# Reading a nanobody interface on a DDE-type transposase

The target is a DDE-type integrase/transposase/recombinase from Actinomycetes, possibly a single domain of it. The site lies across several strands, their neighbouring loops and part of a helix.

Target sequence: MHDDPMQREFVTPAPNELWFSDITEHWTGEGKLYLCAVKDVFSNRIVDYSIDAQMTSSLAVSALNNAVLRRRDVAGCALHTDRGSPFRSRELQRALTGHRMTGSIGRDGA

Starting nanobody (VHH): DVQLQASGGGSVQAGGSLRLSCVASQNISSFYNMGWYRQVPGSQRERVALINSVGPIYAGSVEGRFTISRDNAKNSIYLQMNNLKPEDSAVYYCRALSYRAYWGQGTQVTVSS

In silico complex, binder last:
Amino acid sequence: MHDDPMQREFVTPAPNELWFSDITEHWTGEGKLYLCAVKDVFSNRIVDYSIDAQMTSSLAVSALNNAVLRRRDVAGCALHTDRGSPFRSRELQRALTGHRMTGSIGRDGA
Amino acid sequence: DVQLQASGGGSVQAGGSLRLSCVASQNISSFYNMGWYRQVPGSQRERVALINSVGPIYAGSVEGRFTISRDNAKNSIYLQMNNLKPEDSAVYYCRALSYRAYWGQGTQVTVSS
Repeated sequence: MHDDPMQREFVTPAPNELWFSDITEHWTGEGKLYLCAVKDVFSNRIVDYSIDAQMTSSLAVSALNNAVLRRRDVAGCALHTDRGSPFRSRELQRALTGHRMTGSIGRDGA
Repeated sequence: DVQLQASGGGSVQAGGSLRLSCVASQNISSFYNMGWYRQVPGSQRERVALINSVGPIYAGSVEGRFTISRDNAKNSIYLQMNNLKPEDSAVYYCRALSYRAYWGQGTQVTVSS
């Protein structure tokens, strides 16, 4: 994780230009929980997040919508994600397009 | 690394037009977006126009007067600026966004009344 120099090289000159999103797992006594966080590359601060017992498209869409509600003026912002299945969903792509945002999935010709 | 070459600035009277060009050193389809920003001395750079896969996005102060376009075959974006006003005077910068922002050198636009 901390050995990925590409993640450490993400730099933007203003907020709401490039967001990074990732999903982490957390074990509880009653099973696994998933946290999807959205981070603004400009400040390295978490903008918002979502939590669910299942790693579905709604986990990612909820995190995105929460972050958009917190920041409001996001047209033109890009969302960089890994290739996990919640990030590859049509539901997430529709949400991004609806906010006039774009995603990084498929940027390398996936 | 990515190099951006901006051109097309100059002096015009209010109501005139200018067309800015920006050529990138690599395939522009690999960027999340490209755009034009402007800066008046003593102020921060402000977004003028951006183009991503969804389409163009404009600052309210230029909407209806400026048009951003993209030509992937020429690795270029353009800014057509019509009905220029003195408040449009600034240094204009081309920007491309990938894992970081890349900036071209500025090109001066001066609009006299």

Every structure and binding outcome here is computed, not measured. Numbering runs sequentially along each chain and follows no antibody scheme. Mutations are always in the binder, and each candidate is built on and compared with the best design so far, the incumbent.

## CDR1, CDR2 and their neighbours

Q: What do Tyr32Leu and Ile57Asp do?

A: The predicted effect is strongly negative. In CDR1, Tyr32 rests on target Leu18, Ala78, Ser104 and Arg107 and hydrogen-bonds to His80. In CDR2, Ile57 lies against target Ala75 and Arg100. The candidate has no reliable pose; shrinking one packing residue while charging another may remove too much support.

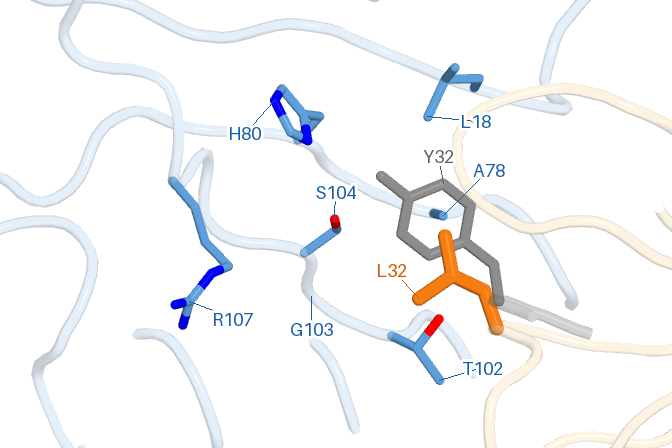
Tyr32Leu near target Leu18, Ala78 and His80, with the old side chain gray, the new one orange and target residues blue. Throughout, dashed lines are the polar contacts of just the one model drawn; the discussion ignores those that don't recur across predictions.

Q: How about Tyr32Phe with Ile57Val?

A: This candidate scores below the incumbent. Phe32 keeps most of the ring's packing but loses target Arg107 and, lacking a hydroxyl, the bond to His80. The shorter Val57 still reaches target Ala75 but not Arg100, which binder Val54 also loses. Either trim could be responsible.

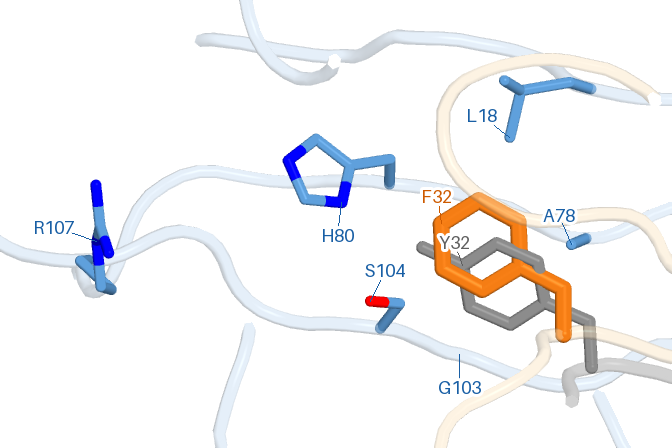
Tyr32Phe beside target Leu18, Ala78, His80 and Arg107.

Q: How does Pro56Asn with Ile57Phe fare?

A: It underperforms badly in silico. Pro56 normally hydrogen-bonds through its backbone to target Arg100, next to Ile57's packing. No dependable pose emerges, so a loosened loop or an oversized ring can only be guesses.

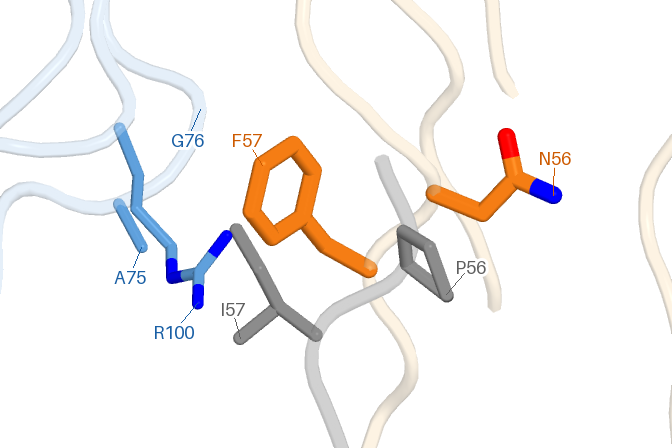
Pro56Asn and Ile57Phe near target Ala75, Gly76 and Arg100.

Q: What follows from Asn52Asp and Pro56Leu in CDR2?

A: The predicted effect is about neutral, and the incumbent stays. Asp52 trades a hydrogen bond to the backbone of target Arg100 for a salt bridge with that residue, still touching Thr102. Leu56 loses its predecessor's backbone bond. Nearby packing reshuffles, and the gains and losses seem to cancel.

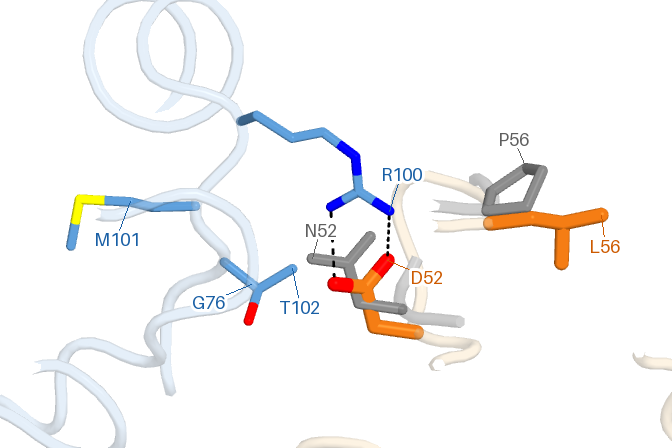
Asn52Asp and Pro56Leu beside target Arg100 and Thr102.

Q: What about Gly55Asn in CDR2 with Arg95Glu in CDR3?

A: The pair scores far below the incumbent, with no trustworthy pose. Gly55 only grazes target Arg100, whereas Arg95 forms a salt bridge with target Glu17. Facing one acid with another is a likely problem, though replacing glycine could also strain the loop.

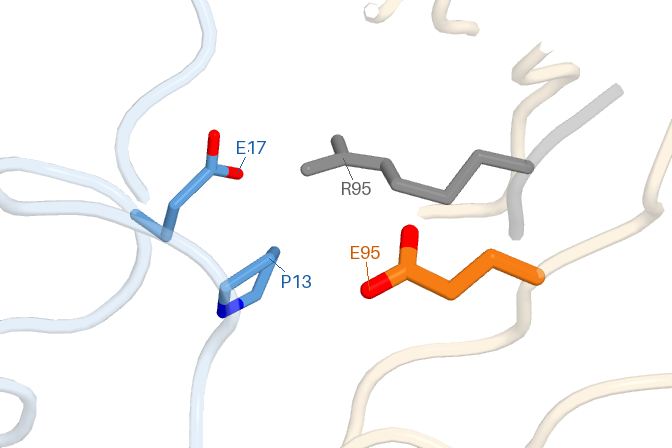
Arg95Glu near target Pro13 and Glu17.

Q: And Ser53Leu alongside Ile57Phe?

A: The predicted effect is sharply negative, and the pose is uncertain. Ser53, in CDR2, hardly meets target Thr102, so it has little contact to lose. Both candidates carrying Phe57 have fared poorly, suggesting that a ring fits badly by target Ala75 and Arg100, although neither tests it alone.

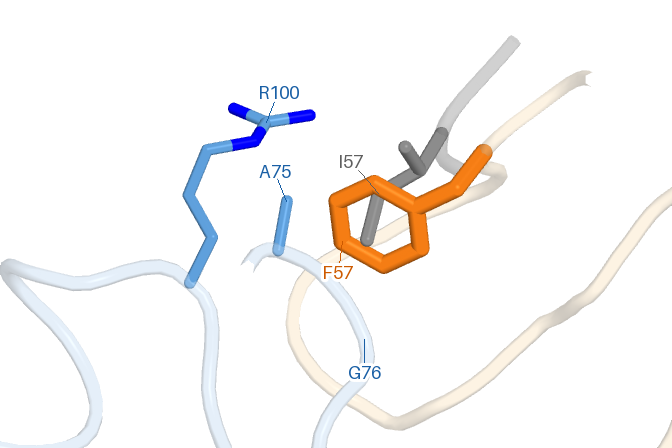
Ile57Phe beside target Ala75, Gly76 and Arg100.

Q: What happens with Asn52Leu and, in CDR3, Ala101Pro?

A: This candidate outperforms the incumbent in silico and replaces it. Leu52 gives up the backbone bond to target Arg100 and packs against that residue instead. Pro101 meets target Phe10, where alanine merely brushed Val11 and Pro13.

The pose also shifts. Binder Asn33 gains a hydrogen bond to target Thr102, and framework Tyr37 settles against target Pro13 and Glu17, while Tyr32 leaves target Leu18, Ala78 and His80. The benefit may come from this reseating as a whole.

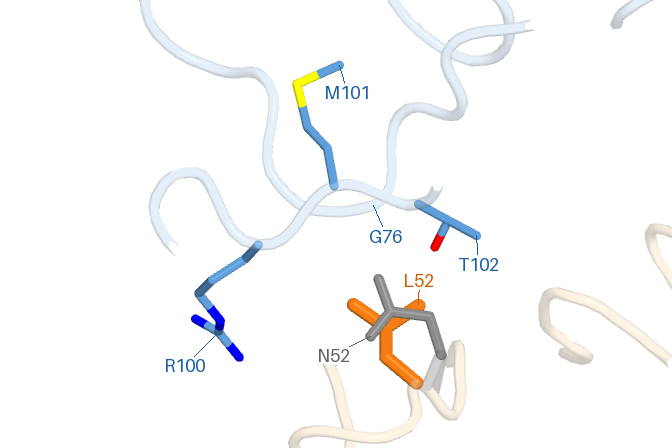
Asn52Leu near target Gly76, Arg100 and Thr102.

Q: Where do Tyr32Asp and Pro56Gln lead?

A: The predicted effect is large and positive, so both are carried forward. In the shifted pose, Tyr32 lay along target Thr102, Gly103 and Ser104; Asp32 touches only Thr102. Gln56 preserves the backbone bond to target Arg100.

Elsewhere, Leu52 gains packing on target Thr102, Val54 on target Thr97 and Tyr99 on target Phe10, while framework Arg47 loses its packing on target Gly76. A smaller residue at 32 or a freer CDR2 may let the surfaces settle together, but the two cannot be separated.

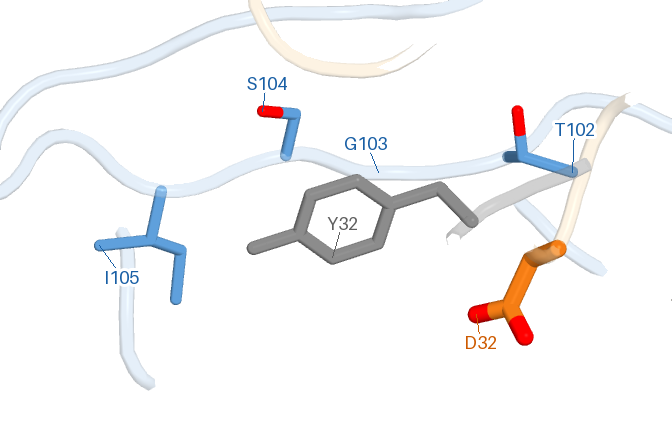
Tyr32Asp beside target Thr102, Gly103 and Ser104.

Q: What comes of Asn33Leu in CDR1 and Ser98Ala in CDR3?

A: They underperform heavily in silico, leaving no credible pose. Asn33 hydrogen-bonds to target Thr102 and the backbone of Gly76, which a leucine side chain cannot do. Ser98 only skims target Leu18 and Ser104, making the lost amide the likelier cause.

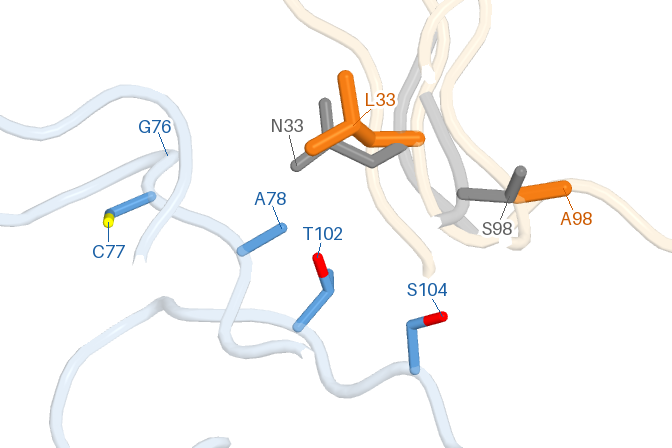
Asn33Leu and Ser98Ala laid onto the incumbent's pose, near target Gly76, Thr102 and Ser104.

Q: How do Asp32Leu and Leu52Asn compare?

A: They score well below the incumbent. Leu32 moves from target Thr102 to Ala78, Gly103 and Ser104, and Asn52 regains its bond to the backbone of target Arg100. However, Asn33 loses its hold on target Thr102, and Arg47 its salt bridge with target Glu17. The local gains apparently cost more useful contacts elsewhere.

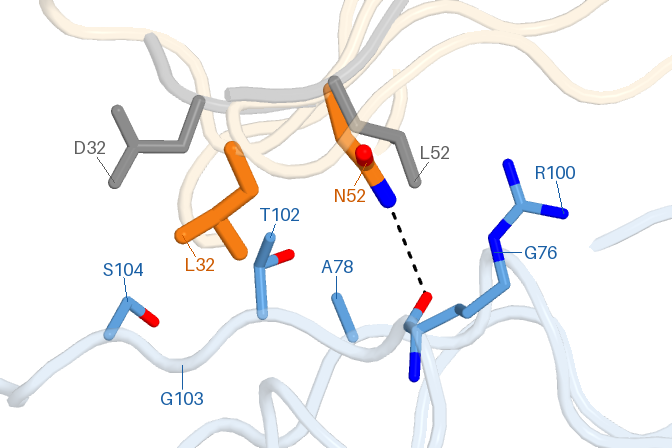
Asp32Leu and Leu52Asn among target Ala78, Arg100, Thr102 and Ser104.

## CDR3 and the flanking contacts

Q: What is the effect of Tyr99Ser with Arg100Asn in CDR3?

A: The predicted effect is negative. Tyr99 spans target Phe10 and His80, while serine reaches only His80. Binder Arg100 lies against target Glu9 and Phe10 and forms a salt bridge with Glu9; the short, neutral asparagine scarcely reaches Glu9. Both mutations thus withdraw from the same target loop.

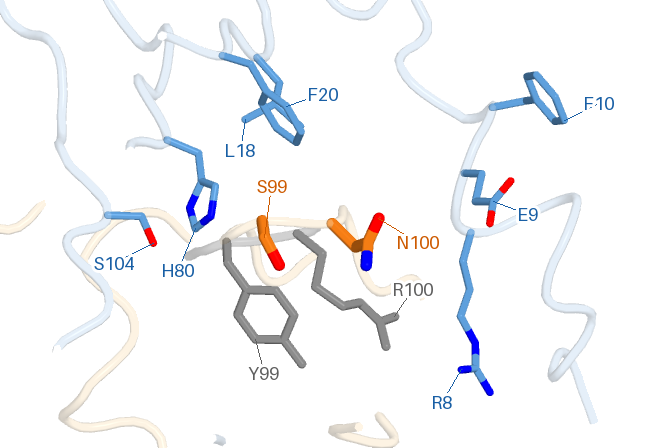
Tyr99Ser and Arg100Asn near target Glu9, Phe10 and His80.

Q: How does Ser98Asp with Pro101Val do?

A: It underperforms in silico. Asp98 remains peripheral, near target Ser104. Val101 adds a backbone-to-backbone hydrogen bond with target Glu9, where proline by now makes only glancing contact, but binder Arg100 comes off target Phe10. Proline may matter more for loop shape than for direct contact.

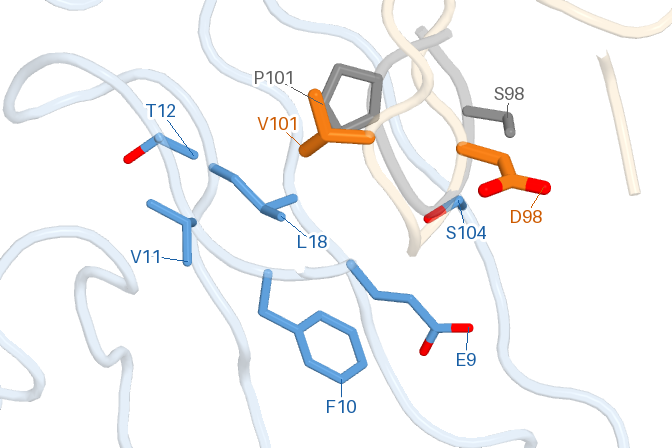
Ser98Asp and Pro101Val near target Glu9, Phe10 and Ser104.

Q: What do Leu52Ile and Tyr99Asn change?

A: The candidate scores about level with the incumbent and is not adopted. Ile52 keeps target Thr102 and adds target Arg100, which Val54 also picks up. Asn99 holds target His80 but loses Phe10. Either the ring at 99 is dispensable or the extra CDR2 packing offsets its loss.

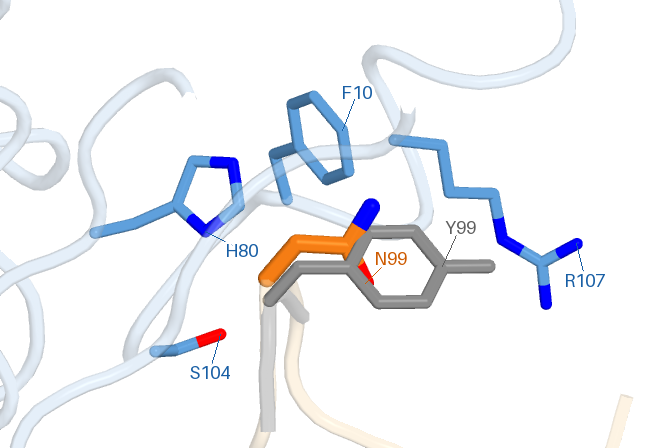
Tyr99Asn beside target Phe10 and His80.

Q: What about Asn33Tyr paired with Ile57Val?

A: The predicted effect is strongly negative, with no reliable pose. A bulky ring probably cannot reproduce Asn33's close bonds to target Gly76 and Thr102. Valine may add to the damage, since it lost contact with target Arg100 earlier.

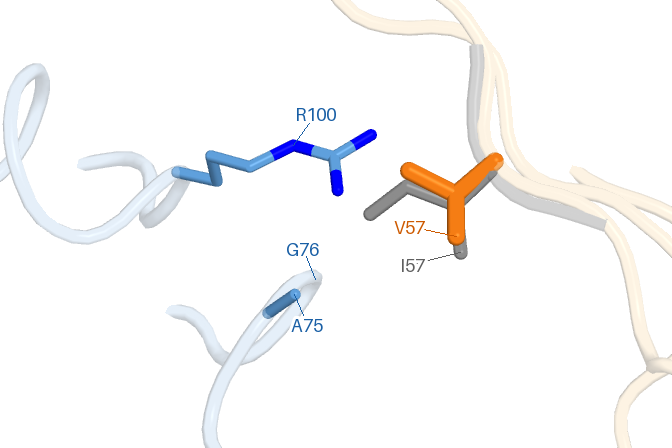
Ile57Val laid onto the incumbent's pose, near target Ala75, Gly76 and Arg100.

Q: How do Ile57Gly and Pro101Gly turn out?

A: They score far below the incumbent and cannot be placed with confidence. Glycine removes the side chain that covered target Ala75 and Arg100, and replacing proline frees the CDR3 backbone. Lost packing and added flexibility are both plausible costs.

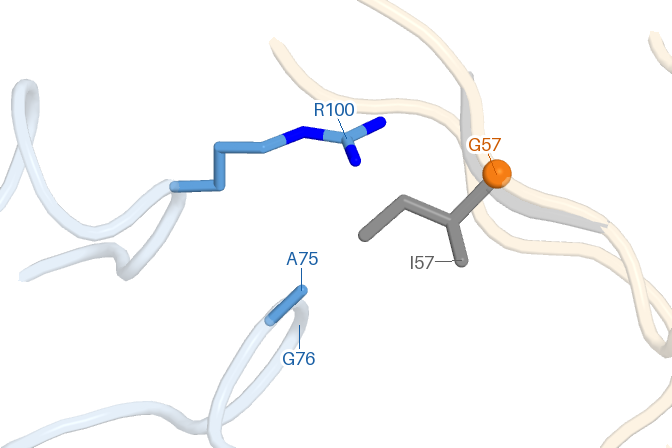
Ile57Gly laid onto the incumbent's pose, beside target Ala75, Gly76 and Arg100.

Q: What happens when Arg100Asn joins Pro101Ser?

A: The candidate underperforms by a wide margin in silico. Asn100 still touches target Phe10 but loses the salt bridge to Glu9. Ser101 gains a hydrogen bond to the backbone of target Val11, which apparently cannot make up for the missing charge and proline's rigidity.

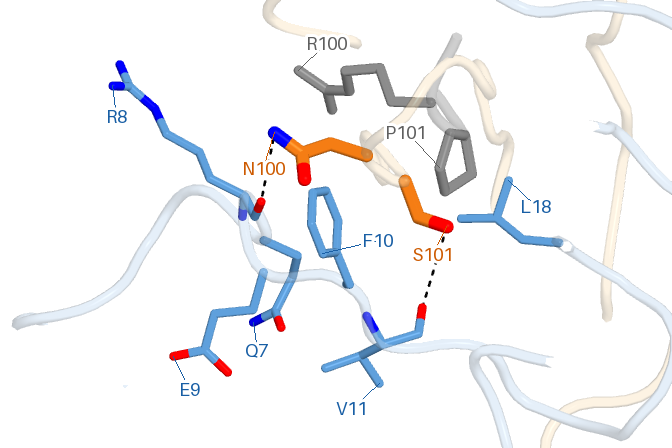
Arg100Asn and Pro101Ser near target Glu9, Phe10 and Val11.

Q: And Ser98Thr with Arg100Asn?

A: This pair scores below the incumbent. Thr98 and Tyr99 gain backbone hydrogen bonds to target His80, and Tyr99 reaches target Gly106. However, Tyr99 leaves target Phe10, and Asn100 leaves both Glu9 and Phe10. All three candidates with Asn100 lose the salt bridge and do worse, which suggests that it matters.

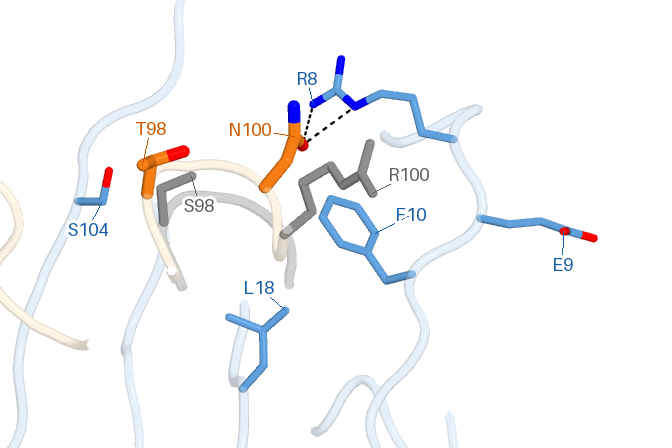
Ser98Thr and Arg100Asn near target Glu9, Phe10 and Ser104.

Q: What results from Leu97Pro and Tyr99Arg in CDR3?

A: The predicted effect is heavily negative, and the pose is unresolved. Leu97 normally rests on target Ala78, and Tyr99 on target Phe10 and His80. Proline could distort the loop, and arginine may sit poorly between those rings.

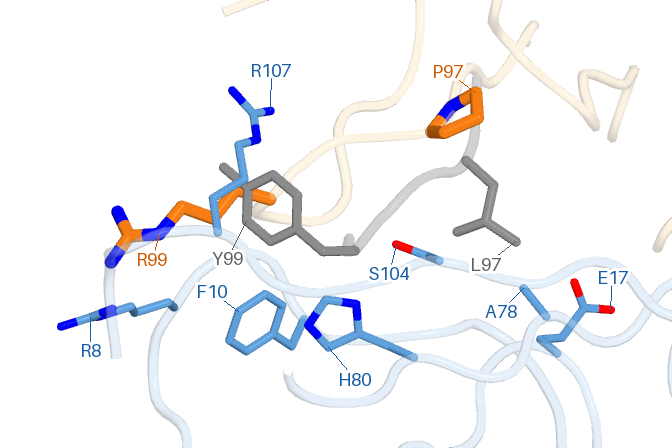
Leu97Pro and Tyr99Arg laid onto the incumbent's pose, near target Phe10, Ala78 and His80.

Q: How does Leu52Asn with Leu97Phe fare?

A: It scores far below the incumbent, without a dependable pose. Asparagine replaces the nonpolar side chain on target Thr102, and phenylalanine may crowd target Ala78. Both returns to Asn52 have gone badly, though each came with another mutation.

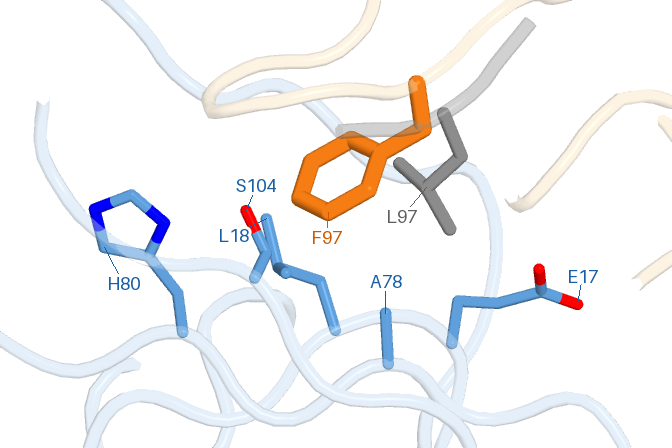
Leu97Phe near target Leu18, Ala78 and His80.

## The whole interface

The best design combines Tyr32Asp, Asn52Leu, Pro56Gln and Ala101Pro. It scores far above the starting nanobody, and its interface is predicted with confidence.

Its sequence: DVQLQASGGGSVQAGGSLRLSCVASQNISSFDNMGWYRQVPGSQRERVALILSVGQIYAGSVEGRFTISRDNAKNSIYLQMNNLKPEDSAVYYCRALSYRPYWGQGTQVTVSS

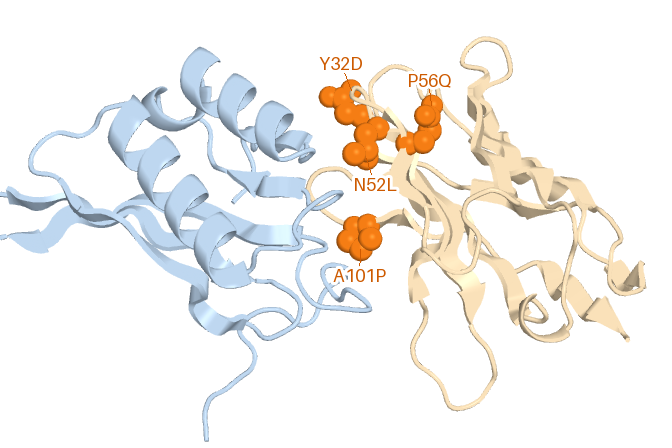
The final complex, with the target pale blue, the binder pale orange and side chains that differ from the start as orange spheres.

What does this target want from a binder? Because mutations came in pairs, individual preferences are inferences. Around target Thr102, the predictions favor a small polar residue such as Asp32, the hydrogen-bonding amide of Asn33, and leucine or isoleucine at binder position 52. They favor Ile57 against target Ala75 and Arg100, where every candidate with a replacement did worse, and Leu97 against target Ala78. Binder position 56 bonds through its backbone, and glutamine serves there.

The predictions also favor positive charge facing the target's acids: binder Arg47 and Arg95 at target Glu17, and binder Arg100 at target Glu9. Pro101 probably shapes CDR3, while framework Tyr37 and Trp103 cover target Pro13. Binder position 99 appears more tolerant. They disfavor removing or reversing these charges, replacing Asn33 with a hydrophobic or bulky residue, and gaining a new hydrogen bond at the expense of existing salt bridges and packing.